Shaping a minibinder for a DUF6597 domain protein

How does a small helical protein cover an oily patch of strands and helices while also satisfying the polar groups around it? Nonpolar side chains must fit without gaps or crowding, and polar groups that give up water need new partners. That is the problem posed by our target, a bacterial DUF6597 domain-containing transcriptional factor.

Target sequence: MNYKTFQPCSDLKSLVKCYWMLEVPASDYSERQRIVPDGCIEMAFILGDDIKRFTSRDAFILQPRAMVLGQTLEAFYIQPTGYVNTFAIRFYPYGFANFVTAPIHDLANKETPLAQLFGEIPSRELEQQIIPATDTAAADRRCRTIPLEQA

Starting binder: MSLLSKLLIALFQAIIDAAIANLFRNDDDDDDDGVSPDDVKSIYEFLKDFFKSNPEALEEIEKAYEEFEEIEEKRQ

Predicted structure:
Amino acid sequence: MNYKTFQPCSDLKSLVKCYWMLEVPASDYSERQRIVPDGCIEMAFILGDDIKRFTSRDAFILQPRAMVLGQTLEAFYIQPTGYVNTFAIRFYPYGFANFVTAPIHDLANKETPLAQLFGEIPSRELEQQIIPATDTAAADRRCRTIPLEQA
Amino acid sequence: MSLLSKLLIALFQAIIDAAIANLFRNDDDDDDDGVSPDDVKSIYEFLKDFFKSNPEALEEIEKAYEEFEEIEEKRQ
């Protein structure tokens, strides 16, 4: 497990609370991890294998590879599907509001793909389907056998 | 250039600055918990794809990454 944090430069200190990076080998513990919100909006980039975010005890989505995680009022659960390599930016919410046209409360309690906020790609093409919480290894293998040739 | 583009470019530069600082850290215990060149490369490749339709932003991140590579090479 390799966890790193660093501070923004002086020009960004009023906008960015901090940056963080996490690398975890695929063979480490894969239990559901409870994430406690701190009132920040995060922009996150999943550079490793997919990460599940649980919508209930029995269902999850795969987090978008480039996303904004809006303000959350309650803890939520994630579970890596393999190798973890994540980079994230914690924003003060008031600072982040300047980069979007939608009200920031519309981003709350969910992941919004970065391309949906700032790009041309329809949300349907980027949105992950809710998947029943079953055998993670089997579900992960089924996802890996689907070709990822589409751009 | 959009505000998001400016933010992501500034972020990339901050990551590079952290990685440069780590390259010159006096570290005699093999602890590799700082920003690595592989971390910089992974983020660069993502930003290249993200900015593929934004030549101004591509130019900026490419300049920053080339400067980092030059510094890294000289460190060897």
């Amino acid at each position: 497990m390799n966890y790193k944090t660093f501070q923004p430069c002086s020009d960004l200190k009023s906008l960015v609370k901090c940056y963080w990076m996490l690398e975890v080998p695929a063979s480490d513990y894969s239990e559901r991890q409870r994430i406690v919100p701190d009132g920040c909006i995060e922009m996150a980039f999943i550079l490793g294998d997919d990460i599940k975010r649980f919508t209930s005890r029995d269902a999850f989505i795969l987090q978008p590879r480039a996303m904004v995680l809006g303000q959350t009022l309650e803890a939520f659960y994630i579970q890596p599907t393999g190798y973890v390599n994540t980079f994230a930016i914690r924003f003060y919410p008031y600072g982040f509001a300047n980069f979007v046209t939608a009200p920031i409360h519309d981003l709350a309690n969910k992941e919004t793909p970065l391309a949906q906020l700032f790009g041309e790609i329809p949300s349907r093409e980027l949105e992950q389907q809710i998947i029943p919480a079953t055998d993670t290894a089997a579900a992960d293998r089924r996802c890996r056998t689907i070709p990822l040739e589409q751009a | 250039m959009s505000l998001l583009s400016k933010l992501l470019i500034a972020l990339f530069q901050a990551i590079i600055d952290a990685a440069i600082a780590n390259l010159f850290r006096n570290d005699d215990d093999d602890d590799d918990d700082g920003v690595s060149p592989d971390d910089v490369k992974s983020i660069y490749e993502f930003l290249k794809d993200f900015f593929k339709s934004n030549p101004e932003a591509l130019e900026e991140i490419e300049k920053a990454y080339e400067e980092f590579e030059e510094i890294e090479e000289k460190r060897q």

The binder has 76 residues and meets the target with two helices and the loop between them. All structures and binding outcomes here are computed rather than measured, and may be mistaken. Each variant is built from, and compared with, the best design so far, which we call the template.

Binder L7, in the first helix, rests against target F91 and F99. Judge the L7F variant: does binding drop?

Prediction: Yes, it drops. No reliable bound arrangement emerges, so contacts cannot explain the loss. Perhaps the rigid ring fits poorly among its present neighbours.

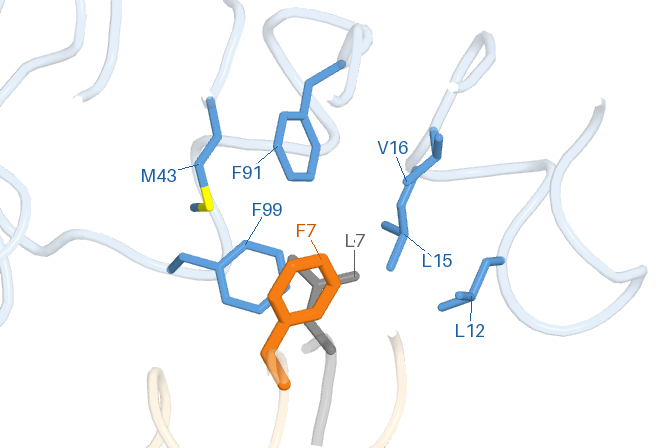
L7F near target L12, M43, F91 and F99, with the old side chain gray, the new one orange and target residues blue. Only one of the repeated predictions is pictured each time, with dashes for its possible hydrogen bonds; the discussion ignores those that don't recur across predictions.

Binder L4 touches target F118, binder S42 grazes target L47 and N85, and binder F46 lies against target F45 and A66. I only have budget for variants that improve binding. Does L4M/S42F/F46W qualify?

Prediction: It doesn't; modelled binding goes down. M4 keeps target F118, F42 presses against target L47 and N85, and W46 meets target F45 and L47. The binder shifts, possibly to accommodate the added bulk, but no single replacement can be blamed.

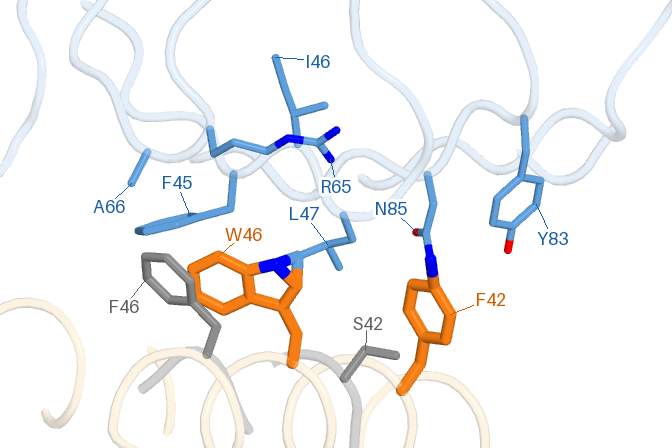
F46W and S42F near target F45, L47, A66 and N85.

Binder A14 sits against target Y19. Should we consider A14Y a downgrade from the template?

Prediction: Yes, a downgrade. The binder has no dependable placement. Pairing two aromatic rings sounds attractive, but there may be too little room here for tyrosine.

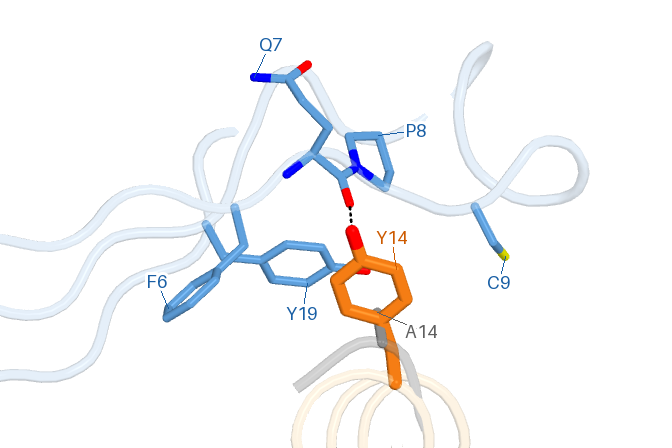
A14Y near target F6, P8, C9 and Y19.

In the second helix, binder I43 touches target F87. Judge I43V: does binding drop?

Prediction: No, it climbs, and I43V enters the template. Valine still reaches target F87, although binder F46 loses target A66. Removing one methyl group plausibly eases a tight fit while keeping the contact nonpolar.

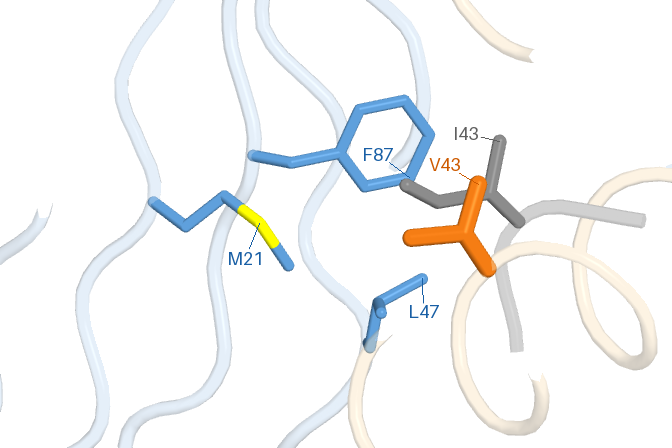
I43V near target M21, L47 and F87.

The binder's own L47 makes no lasting contact with the target. If we can only afford improvements, does L47A qualify?

Prediction: It doesn't; expected binding falls steeply. Alanine makes no lasting contact either, yet the binder moves, bringing its F50 against target A66. The leucine may brace the binder's helices, which would let it shape the interface indirectly.

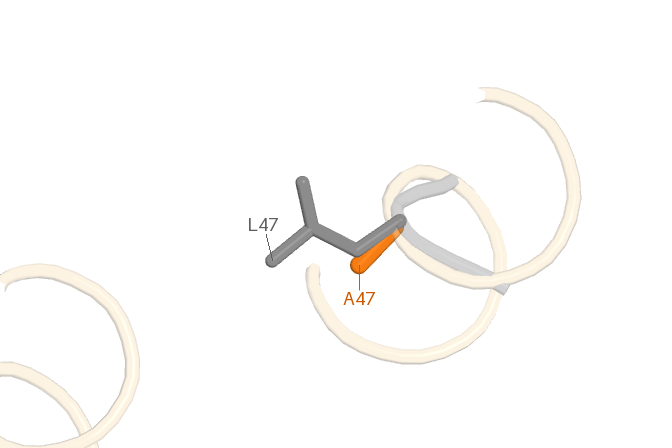
L47A, with the old binder superimposed on the new pose and no target residue near enough to draw.

Binder A10 only brushes target L12. Would you call A10V a downgrade?

Prediction: Yes, a large one. Valine still only brushes target L12, while the binder shifts and its F50 gains target A66. Valine's branched side chain suits a helix less well than alanine's and takes more room; either could be responsible.

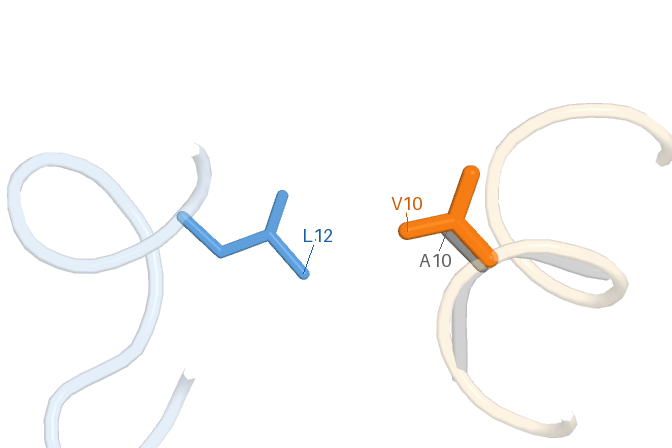
A10V near target L12, with the old binder superimposed on the new pose.

Near the start of the first helix, binder L3 leans on target F99. Judge L3D: does binding drop?

Prediction: Yes, it drops. Aspartate holds no steady contact with the target. A short, charged side chain is probably a poor companion for that aromatic ring.

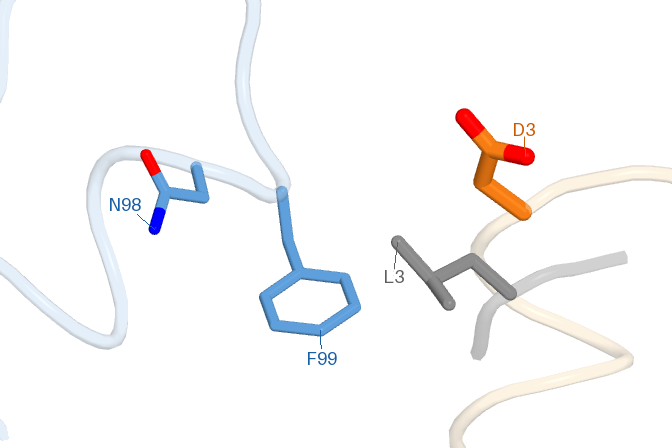
L3D near target N98 and F99.

Take binder L3 again, against target F99, along with binder F46, against target F45 and L47, and binder L47, which has no regular target partner. Does L3G/F46Y/L47A earn a place in a budget reserved for gains?

Prediction: It doesn't; computed binding goes far down, and no convincing complex forms. L47A is already costly alone, so we cannot tell what the flexible glycine or the extra hydroxyl contributes.

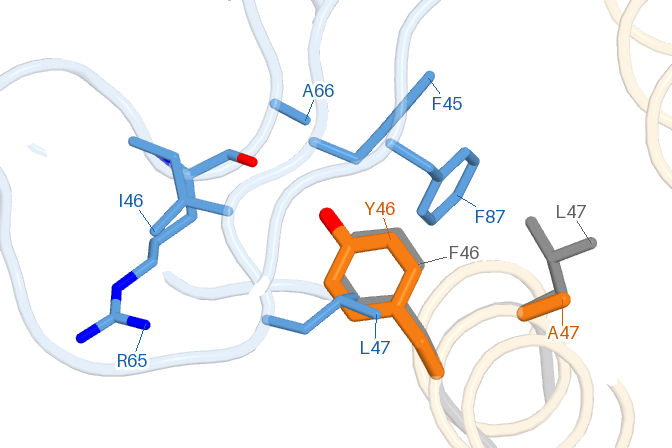
F46Y and L47A, overlaid on the template's pose, near target F45, L47, A66 and F87.

In the present template, binder L4 nestles among target M43, L114 and F118. We would like to know whether L4I is a step down.

Prediction: Yes, a step down. Isoleucine keeps target M43 and F118 but loses L114, and the binder shifts. These side chains are isomers, so the likely issue is shape, with the branch now closer to the backbone.

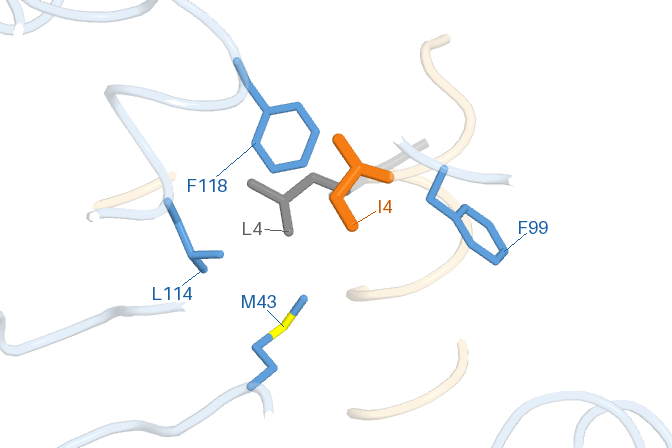
L4I near target M43, F99, L114 and F118.

Binder L11 lies against target Y19, F87 and I89. Judge L11K: does binding drop?

Prediction: Yes, sharply. The binder finds no reliable seat. The probable cost is burying a positive charge among largely nonpolar groups, none of which can balance it.

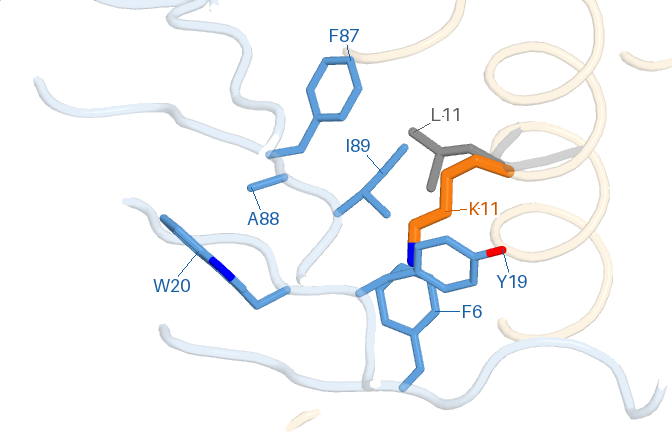
L11K, overlaid on the template's pose, near target Y19, F87 and I89.

Binder D49, in the second helix, just skims target P122. I am still paying only for improvements. Does D49P qualify?

Prediction: It doesn't; expected binding plunges, and the bound arrangement is uncertain. Proline lacks the backbone hydrogen that a helix uses for hydrogen bonding, so a disturbed helix is a likelier cause than the loss of so faint a contact.

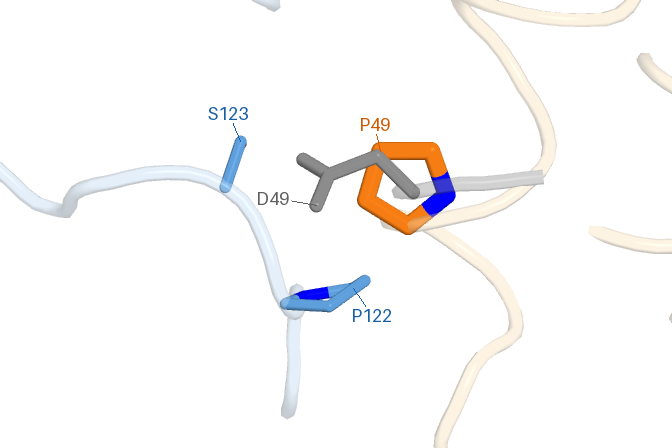
D49P, overlaid on the template's pose, near target P122 and S123.

Binder L11 touches target Y19, F87 and I89, and binder A14 shares Y19. Binder D39 forms a salt bridge with target K4, touches target M21 and sits near the like charge of target E23. Is L11W/A14R/D39E a downgrade?

Prediction: Yes, a severe one, with no trustworthy complex to inspect. Two much larger side chains may crowd target Y19, but the three replacements cannot be separated.

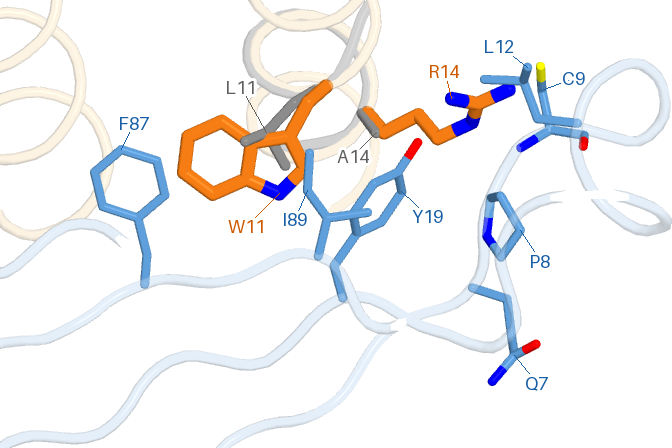
L11W and A14R, overlaid on the template's pose, near target C9, Y19, F87 and I89.

Stay with binder A14, whose methyl group meets target Y19. Judge A14D: does binding drop?

Prediction: No, it climbs, and A14D joins the template. Aspartate stays against target Y19 and forms hydrogen bonds to it and to the backbone of target C9. Binder L8, A10 and F46 gain contact with target L114, L12 and R65 respectively, while binder L3 loses target F99. A compact hydrogen bond acceptor seems to suit this polar edge in a way that bulky tyrosine does not.

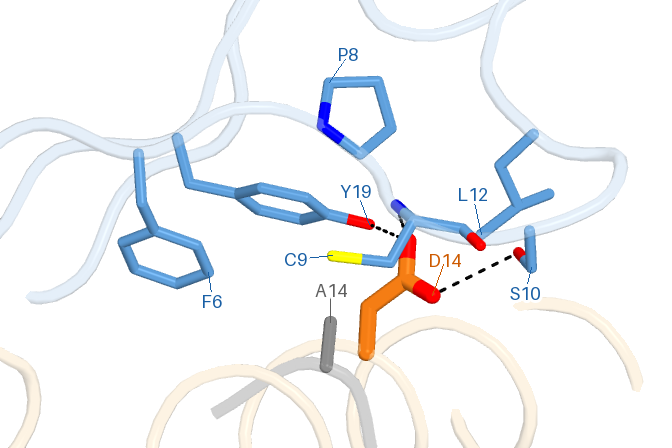
A14D near target P8, C9, S10 and Y19.

Binder D39 pairs its charge with target K4 and rests on target M21. With room in the budget only for gains, does D39Q qualify?

Prediction: It doesn't; modelled binding goes down. Glutamine keeps target M21 but gives up the salt bridge, the likeliest cause. Elsewhere, binder V35 gains target M21 and binder I15 loses target F6.

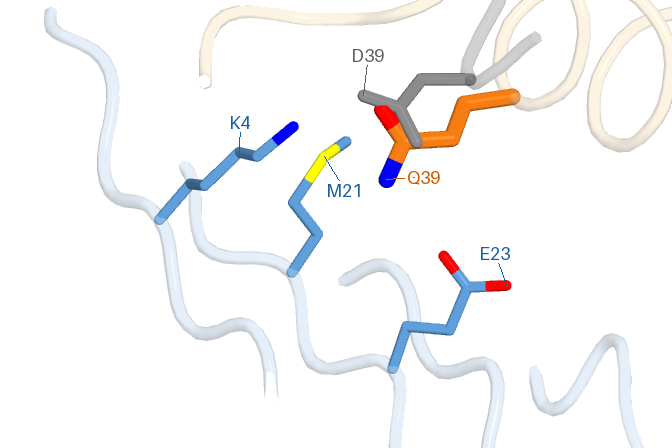
D39Q near target K4, M21 and E23.

Binder L7 now touches target F99, binder L11 touches target Y19 and I89, and binder L47 still lacks a steady target partner. Should L7F/L11V/L47W count as a downgrade?

Prediction: No, a large upgrade, and all three replacements enter the template. F7 settles into a pocket lined by target L12, L15, V16, M43, I89, F91 and F99. V11 meets target Y19, F87 and I89, and W47 reaches target F45 and F87. Binder L3, L4 and V35 pick up target F99, M43 and M21 respectively, while binder L8 loses target L114.

Recall that L7F alone is a loss in the starting design. The smaller valine, one helical turn away, may make room for the ring, while tryptophan may preserve the bracing at position 47 and extend it to the target. But the template has also changed since then, and no replacement can claim the credit alone.

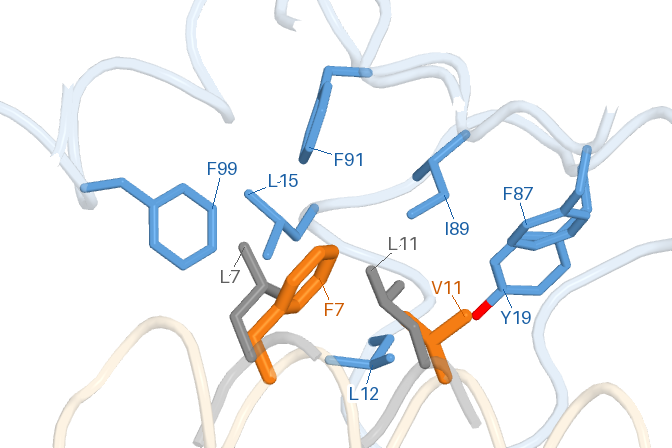
L7F and L11V near target L12, L15, Y19, F87, I89, F91 and F99.

In the loop, binder G34 makes a backbone hydrogen bond to target K4. Judge G34R: does binding drop?

Prediction: No, it holds about steady, and the template keeps glycine. Arginine makes the same bond, presumably because a backbone interaction asks little of the side chain.

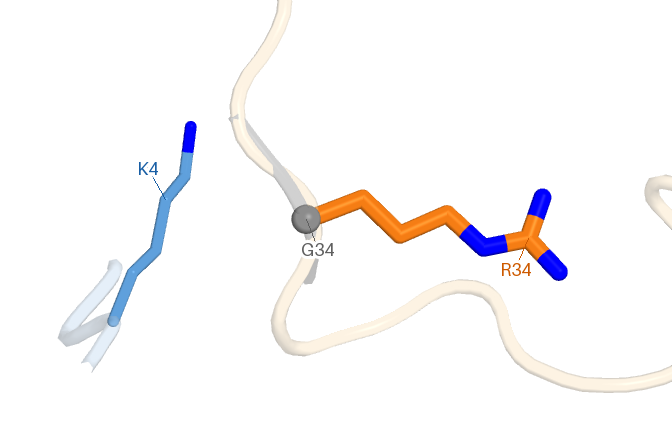
G34R near target K4.

Binder L3 is again resting on target F99. My budget still covers only improvements. Does L3K qualify?

Prediction: It doesn't; computed binding is essentially flat, and leucine stays. Lysine lies against target F99 and forms a hydrogen bond to its backbone. Its long carbon chain can probably stand in for leucine where short aspartate cannot.

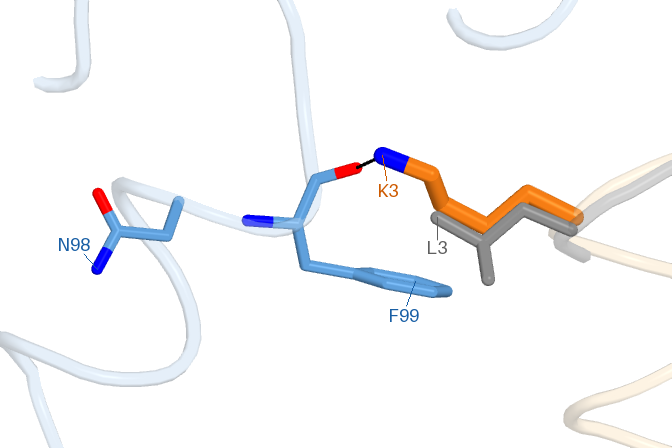
L3K near target N98 and F99.

The best design overall carries L7F/L11V/A14D/I43V/L47W. It is predicted to bind far better than the starting binder, with a confidently modelled interface.

Final binder: MSLLSKFLIAVFQDIIDAAIANLFRNDDDDDDDGVSPDDVKSVYEFWKDFFKSNPEALEEIEKAYEEFEEIEEKRQ

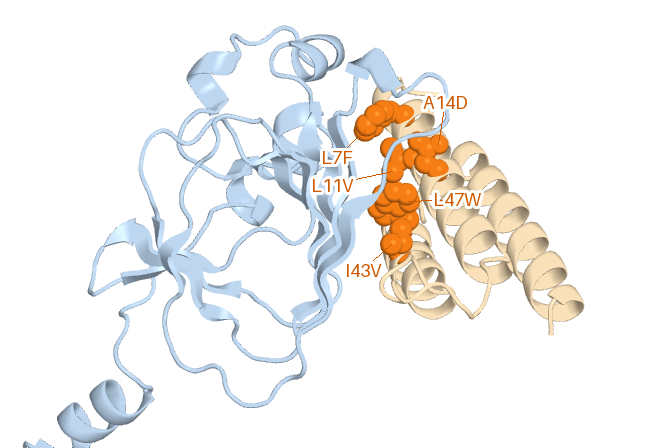
The whole final complex, with the target pale blue, the binder pale orange and the side chains that differ from the start as orange spheres.

So what does this target want from a binder? The predictions favor a closely fitted nonpolar core. Binder F7 fills the pocket around target F91 and F99, compact V11 lies beside it, and W47 covers target F45 and F87, a trio supported only as a set. At binder position 43, valine is preferred to isoleucine, and at position 4, so is leucine. Binder I15, F46 and F50 extend the nonpolar surface, though none is tested alone.

Around that core, the predictions favor short acidic side chains with specific partners. In the final complex, binder D14 forms hydrogen bonds to target S10 and Y19, and binder D39 pairs with target K4. Binder position 3 accepts leucine or lysine against target F99, and binder position 34 tolerates glycine or arginine.

On the binder, the predictions argue against lysine at 11, aspartate at 3, valine at 10, a large ring at 14, loss of the charge at 39, alanine at 47 and proline within the second helix. They also suggest judging side chains together with their neighbours, since a replacement that loses alone can belong to the best combination.